Designing a minibinder against GreA

How do you cover a patch of protein where oily side chains sit right beside polar and charged ones? Burying the oily groups is generally favorable, but each polar group that loses its water needs a new partner. That is the problem posed by this site on GreA, a transcription elongation factor from Pseudomonadota. Every complex here is a model, and every binding outcome is a prediction drawn from it, not a measurement.

Our target sequence is: MIDVTKMPNNGRVIFGATVTVLNLDSDEEQTYRIVGDDEADFKQNLISVNSPIARGLIGKEEDDVVVIKTPGGEVEFEVIKVEYL

Our starting minibinder is: SLYYIIYLVRRFFEYILENRDRIREEDKRFLQAAYEEFEENEGEYRSPNEFIAFLNDFVIEARARGEEAFYELAEEAYDEFIRAYRELLRR

Computed backbone of the complex, before any changes:
């Protein structure tokens, strides 16, 4: 298990990161923490590393604009902030 | 086995589809697209948790689309899905 609090934050999305994205289609900011399957809870904005959204965010950096194939369609996101909390 | 969770995911989508008169046409298209994505990829999933993660993202996207009736249906379907899956684990 990766402990992100012991890693230098270079703004890259990794397992355990807390990511703020702007949904460019809806203009809504959303914040998710990428967690393991056992911890996922969409009501608390905890998304599994195996989810389509998390898969698309892993490896991206702050200020990246990415298109992610989500259930039901492609969504364009801008990565606003990455935190290792 | 994975066949039973696939059945439960199908029931999730069918529950929402049975109530489609309550939702906007664009949300029906979103729903249909998600169901087609599931059907195209169900053979690639290796664990029940991958199906659960897919459905979690679907409900997140339903919430983000901003139509309350659609989100309520998706959340209801998810609550029934997860209840049925947890019953499977007890057997």
């Amino acid at each position: 298990m990766i402990d992100v609090t012991k890693m230098p934050n270079n703004g890259r999305v990794i397992f355990g990161a807390t990511v703020t994205v702007l949904n460019l289609d809806s203009d809504e900011e959303q914040t998710y923490r990428i967690v393991g399957d056992d911890e996922a809870d969409f009501k608390q904005n905890l998304i599994s590393v195996n989810s389509p959204i998390a898969r698309g965010l892993i490896g991206k950096e702050e200020d990246d604009v990415v298109v992610i194939k989500t259930p039901g369609g492609e969504v364009e996101f801008e990565v606003i902030k990455v935190e290792y909390l | 086995s994975l066949y039973y969770i696939i059945y439960l995911v199908r029931r999730f989508f069918e529950y929402i589809l049975e109530n489609r008169d309550r939702i906007r046409e664009e949300d029906k298209r979103f729903l249909q697209a998600a169901y087609e994505e599931f059907e195209e990829n169900e053979g690639e999933y290796r664990s029940p948790n991958e199906f659960i993660a897919f459905l979690n993202d679907f409900v997140i996207e339903a919430r983000a689309r901003g139509e309350e009736a659609f989100y309520e249906l998706a959340e209801e379907a998810y609550d029934e899905f997860i209840r049925a899956y947890r019953e499977l684990l007890r057997r």

The binder has 91 residues and meets the target mainly through helix 3, flanked by helices 2 and 4. Each mutant is made from the best design so far, which we'll call the incumbent.

Mutant 1. It is A34S that is being evaluated, and the result is a predicted looser binder than the incumbent. A34, on helix 2, rests against the target's P71. With serine, the complex cannot be modeled reliably, so we can only infer that a hydroxyl is a poor neighbor for the nonpolar proline ring. We keep alanine.

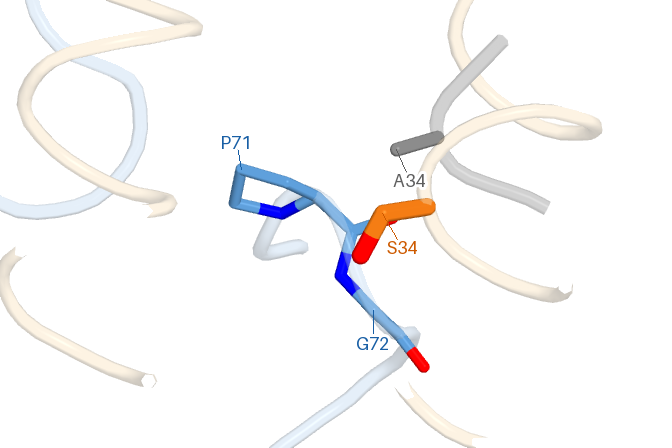
A34S is shown near target P71 and G72, with the old side chain gray, the new one orange and target residues blue. These views use one predicted model apiece and draw its polar contacts as dashes; the discussion ignores those that don't recur across predictions.

Mutant 2. For the F54W, I60L and E61L variant, we'd expect stronger binding than the incumbent's. All three lie on helix 3. Where E61 only grazed the target, L61 settles against its I53 and T70. L60 keeps isoleucine's contacts with target Y32 and F42, while W54 loses phenylalanine's contact with target P71, and the binder shifts. Replacing a charge beside a nonpolar patch plausibly helps, but we cannot credit any one change. All three carry forward.

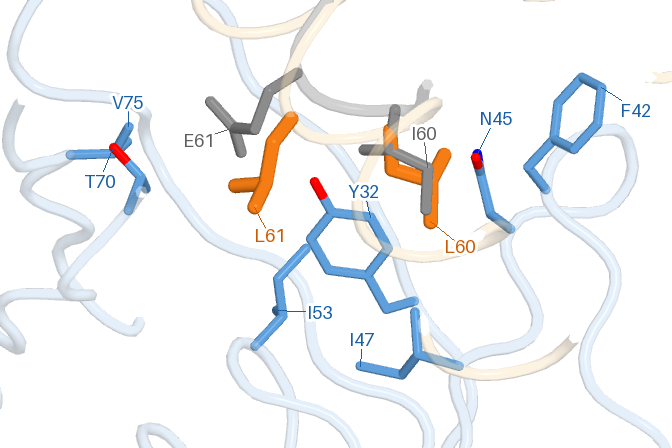
I60L and E61L are shown with target residues including Y32, F42, I53 and T70.

Mutant 3. Against the target, the L61P, R86Y and R90K form is predicted to perform far worse than the incumbent. It gives up the leucine touching target I53 and T70, along with R86, which hydrogen-bonds to the backbone of target D38 and A40. R90 was only marginally involved. No dependable arrangement emerges. Proline may disrupt helix 3, though the other changes could contribute.

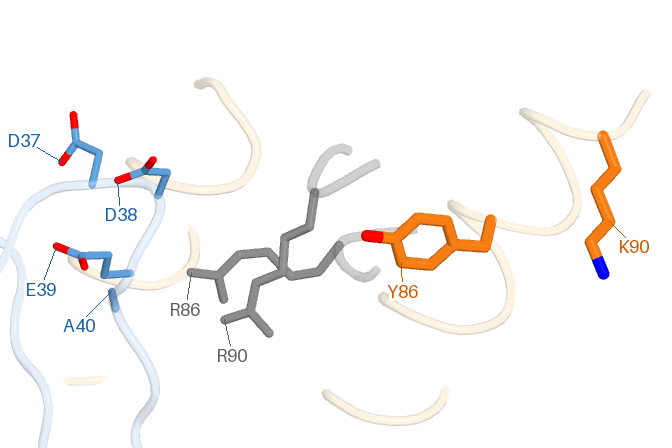
R86Y and R90K appear near target D37 through A40, with the mutant laid onto the earlier design's pose.

Mutant 4. Now Y15F is being evaluated, and the modeled binding is looser than the incumbent's. Neither ring at this helix 1 position keeps in touch with the target. Yet the binder shifts, and its E75 loses a salt bridge to target K43. The effect is presumably indirect, since no contact at position 15 explains it.

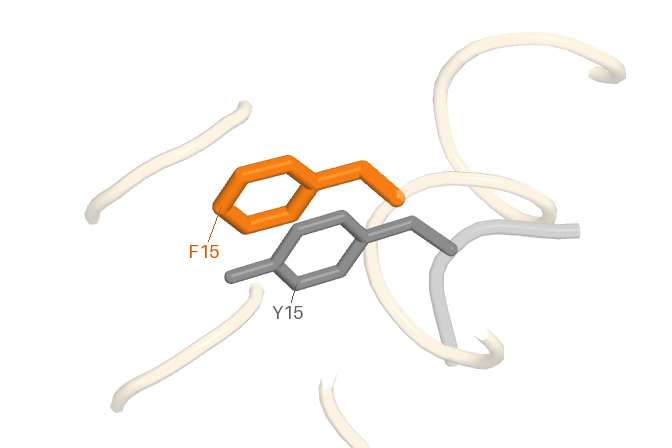
Y15F is shown with no target residue close enough to draw.

Mutant 5. For the N56Y variant, we'd expect weaker binding than the incumbent's. On helix 3, N56 lies against target A40, D41 and F42 and hydrogen-bonds to the F42 backbone. Tyrosine keeps those neighbors but bonds to the D41 backbone instead, and the binder moves. Perhaps the large ring is awkward to accommodate here.

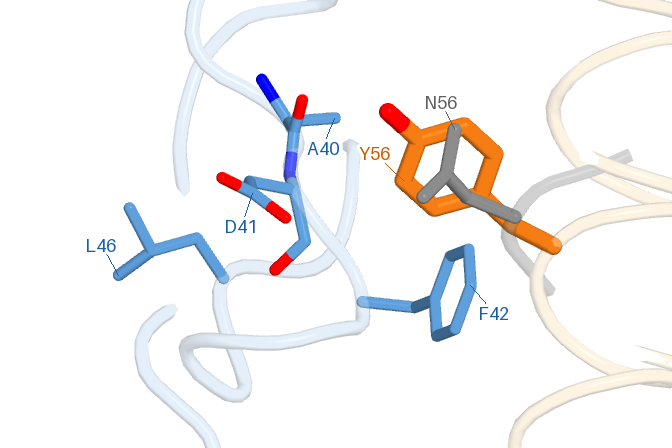
N56Y is shown beside target A40, D41, F42 and L46.

Mutant 6. Against the target, the A64Q form is predicted to perform better than the incumbent. Alanine, on helix 3, offered only a hydrogen bond from its backbone to target N23. As the pose adjusts, glutamine lies along target Q30 and hydrogen-bonds to both Q30 and Y32. Its amide seems to have the reach and chemistry for these polar strand residues. Q64 joins the incumbent.

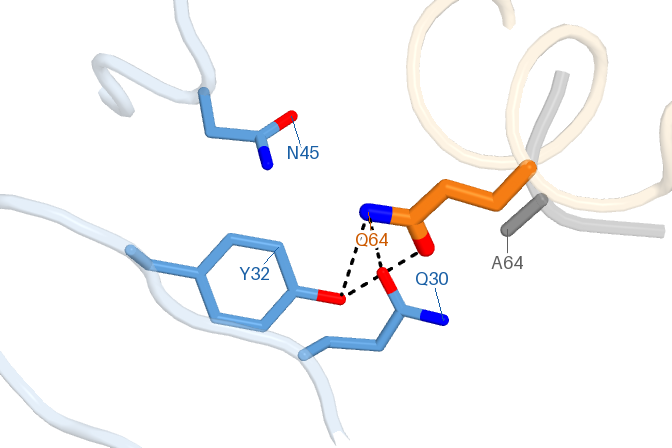
A64Q appears with target Q30, Y32 and N45, with the old binder laid onto the new pose.

Mutant 7. Here it is D57Q under evaluation, and we get a far looser predicted binder than the incumbent. D57, in the middle of helix 3, hydrogen-bonds to target S51 and the I53 backbone while nestling against P52 and P71. Glutamine retains most of this, so the contacts hardly explain the size of the loss. One inference is that a short, negative side chain suits the start of the target's helix, where backbone NH groups need partners.

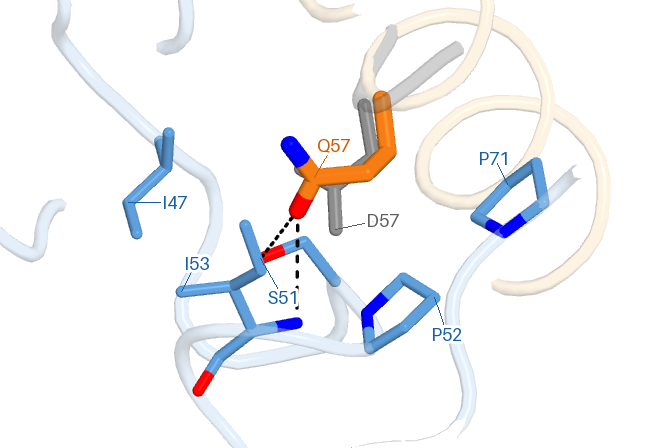
D57Q is shown among target I47, S51, P52, I53 and P71.

Mutant 8. With Y78A, we'd expect binding to be weaker than the incumbent's. Y78 reaches from helix 4 to the target's F42. Alanine still touches that ring, but a methyl group probably covers much less of it. New hydrogen bonds from binder R63 and Q64 apparently do not compensate.

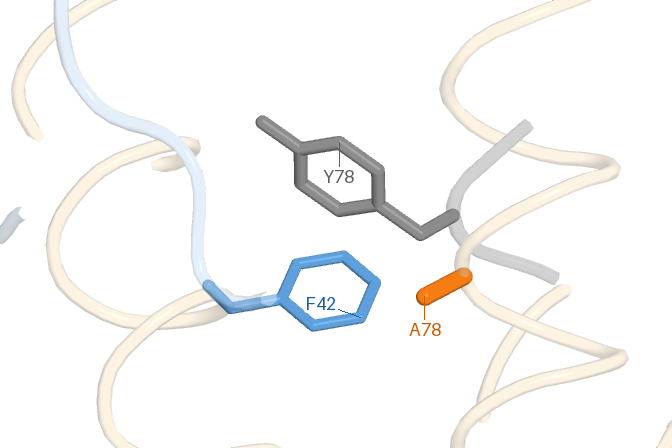
Y78A is shown next to target F42.

Mutant 9. The E37M, R63V and Q64E form is computed to perform far worse against the target than the incumbent. Beforehand, binder E37 hydrogen-bonds to the backbone of target G72, R63 leans on target F42 and K43, and Q64 bonds to target Q30 and Y32. The mutant cannot be placed with confidence. Every change alters a charge, and we cannot separate their effects.

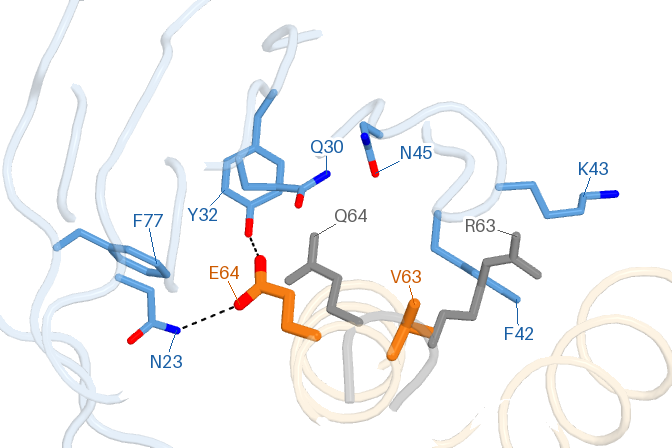
Q64E and R63V are shown with target residues including Q30, Y32, F42 and K43.

Mutant 10. It is E37P, L61I and Q64L that are evaluated together, and the predicted binding is far looser than the incumbent's. I61 still meets target I53, but P37 gives up target K69 and G72, and L64 touches target Q30 without glutamine's hydrogen bonds. Either the lost polar contacts or proline's strain on helix 2 could be responsible.

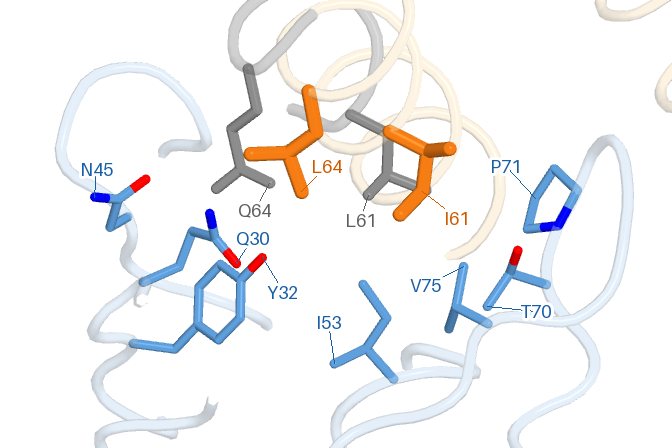
Q64L and L61I appear with target residues including Q30, Y32, I53 and T70.

Mutant 11. For the L60R variant, we'd expect far weaker binding than the incumbent's. L60 sits against the target's aromatic Y32 and F42, and with arginine no trustworthy complex is found. The likely difficulty is forcing a long, charged side chain into a sheltered, largely nonpolar space.

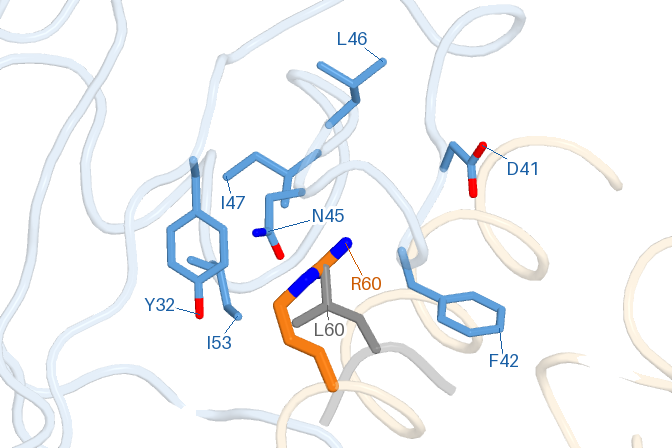
L60R is shown among target residues including Y32, F42, I47 and I53.

Mutant 12. Against the target, the N56Q, D57N and E75D form is predicted to do far worse than the incumbent. Binder N56 and E75 both contacted target F42, and D57 bonded to target S51 and I53. These substitutions look conservative, yet they leave the binder's placement uncertain. Losing the charge at 57 would fit what we saw with D57Q, although this mutant does not isolate it.

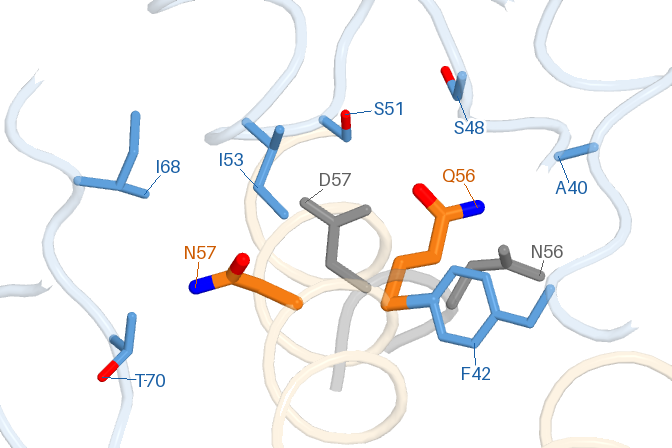
D57N and N56Q appear with target residues including F42, S51 and I53.

Mutant 13. The change under evaluation is F58Y, and the modeled binder is far looser than the incumbent. Both rings reach from helix 3 to target P71, and the other contacts stay the same, so they offer no explanation. Possibly the added hydroxyl loses its water without finding a partner.

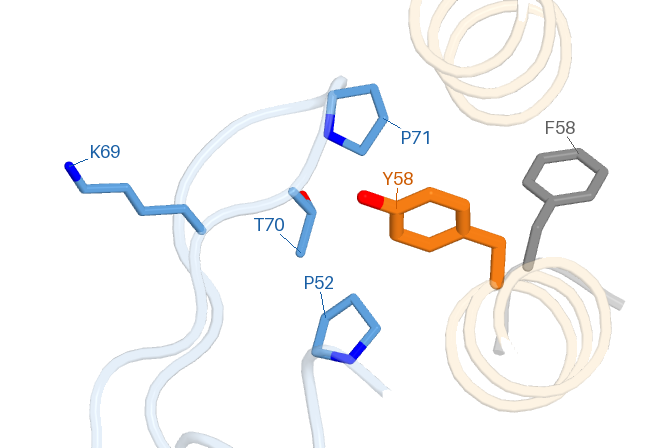
F58Y is shown near target P52, K69, T70 and P71.

Mutant 14. For A34H, R63K and Q64N together, we'd expect binding to be much weaker than the incumbent's. H34 still touches target P71. K63 loses arginine's hold on target F42 and K43, and the shorter N64 bonds to target Y32 but no longer to Q30. Crowding at 34 and reduced reach at 63 and 64 are all plausible causes.

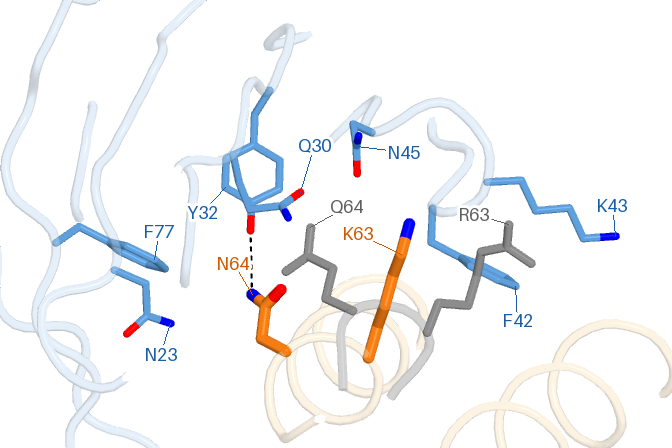
Q64N and R63K are shown with target residues including Q30, Y32, F42 and N45.

Mutant 15. The N56Y form, now in a binder carrying Q64, is predicted to perform far worse than the incumbent. Here asparagine simply touches target F42, whereas tyrosine hydrogen-bonds to the backbone of target D41, F42 and L46 and also reaches I47. The extra contacts do not account for a loss, and we again suspect that fitting in the ring costs more than it returns.

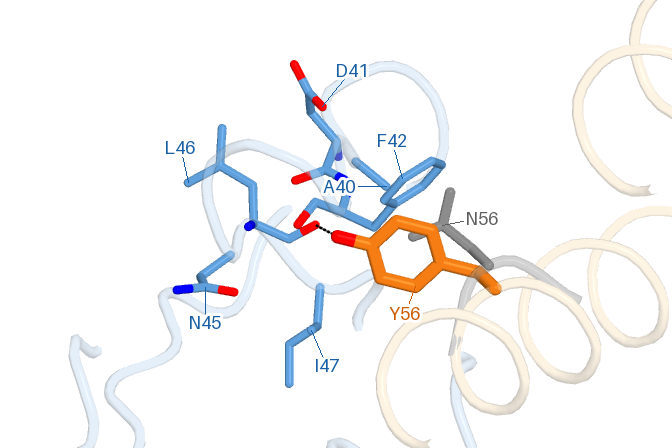
N56Y appears with target residues including D41, F42, L46 and I47.

Mutant 16. It is R63Y, Q64M and E75Q that we evaluate, and the result is a far looser predicted binder than the incumbent. Q75 stays on target F42, but Y63 leaves target F42 and K43. M64 lies against target Q30, Y32 and F77 without the former hydrogen bonds. Nonpolar contact may be a poor substitute there, though the loss at 63 could matter as much.

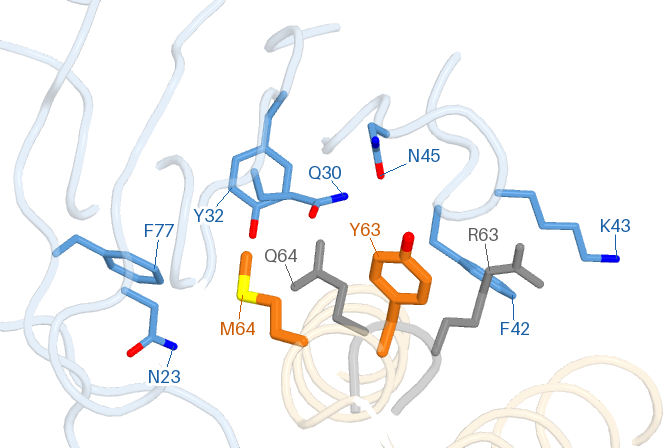
Q64M and R63Y are shown with target residues including Q30, Y32, F42 and F77.

Mutant 17. For the N56A variant, we'd expect stronger binding than the incumbent's. Asparagine rested on target F42, and alanine scarcely brushes it. Meanwhile, binder R63 and E75 trade their F42 contacts for a hydrogen bond to target N45 and a salt bridge to target K43, respectively. A small, helix-friendly residue may let its neighbors settle, which would also fit the tyrosine results. We keep A56.

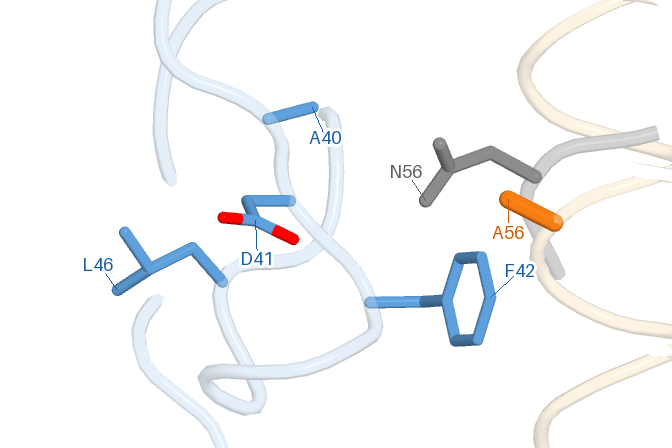
N56A is shown beside target A40, D41, F42 and L46.

Our best design therefore carries F54W, N56A, I60L, E61L and A64Q. Its interface is modeled with confidence, and it is predicted to bind far better than the starting design.

Its sequence is: SLYYIIYLVRRFFEYILENRDRIREEDKRFLQAAYEEFEENEGEYRSPNEFIAWLADFVLLARQRGEEAFYELAEEAYDEFIRAYRELLRR

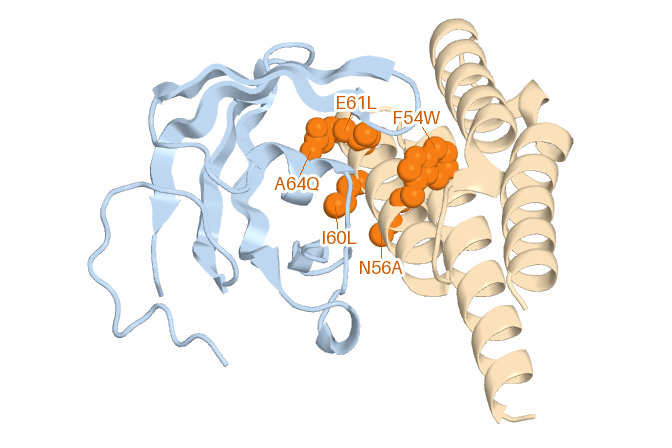
The final complex shows the target in pale blue and the binder in pale orange, with side chains that differ from the start as orange spheres.

So what does this target want? The predictions favor an interface carried by helix 3, with aspartate at 57 meeting the target's S51 and I53 backbone. Around it they favor nonpolar side chains: L60 against target Y32 and F42, L61 against target I53 and T70, and A34 and F58 against target P71. Binder W54 also touches that proline in the final model, though its contribution is never isolated. Target F42 is further covered by binder V59 and Y78, where the aromatic ring is preferred to alanine.

Toward the edges, the predictions favor a small residue at 56 and glutamine at 64, which ends up bonding to target N23 and Y32. The final model also pairs binder R63 with target N45, and binder E75 and D79 with target K43. The predictions argue against added hydroxyls at 34 and 58, a bulky ring at 56, a neutral amide at 57, arginine at 60 and removal of the Y15 hydroxyl. More tentatively, they also argue against prolines within the binding helices.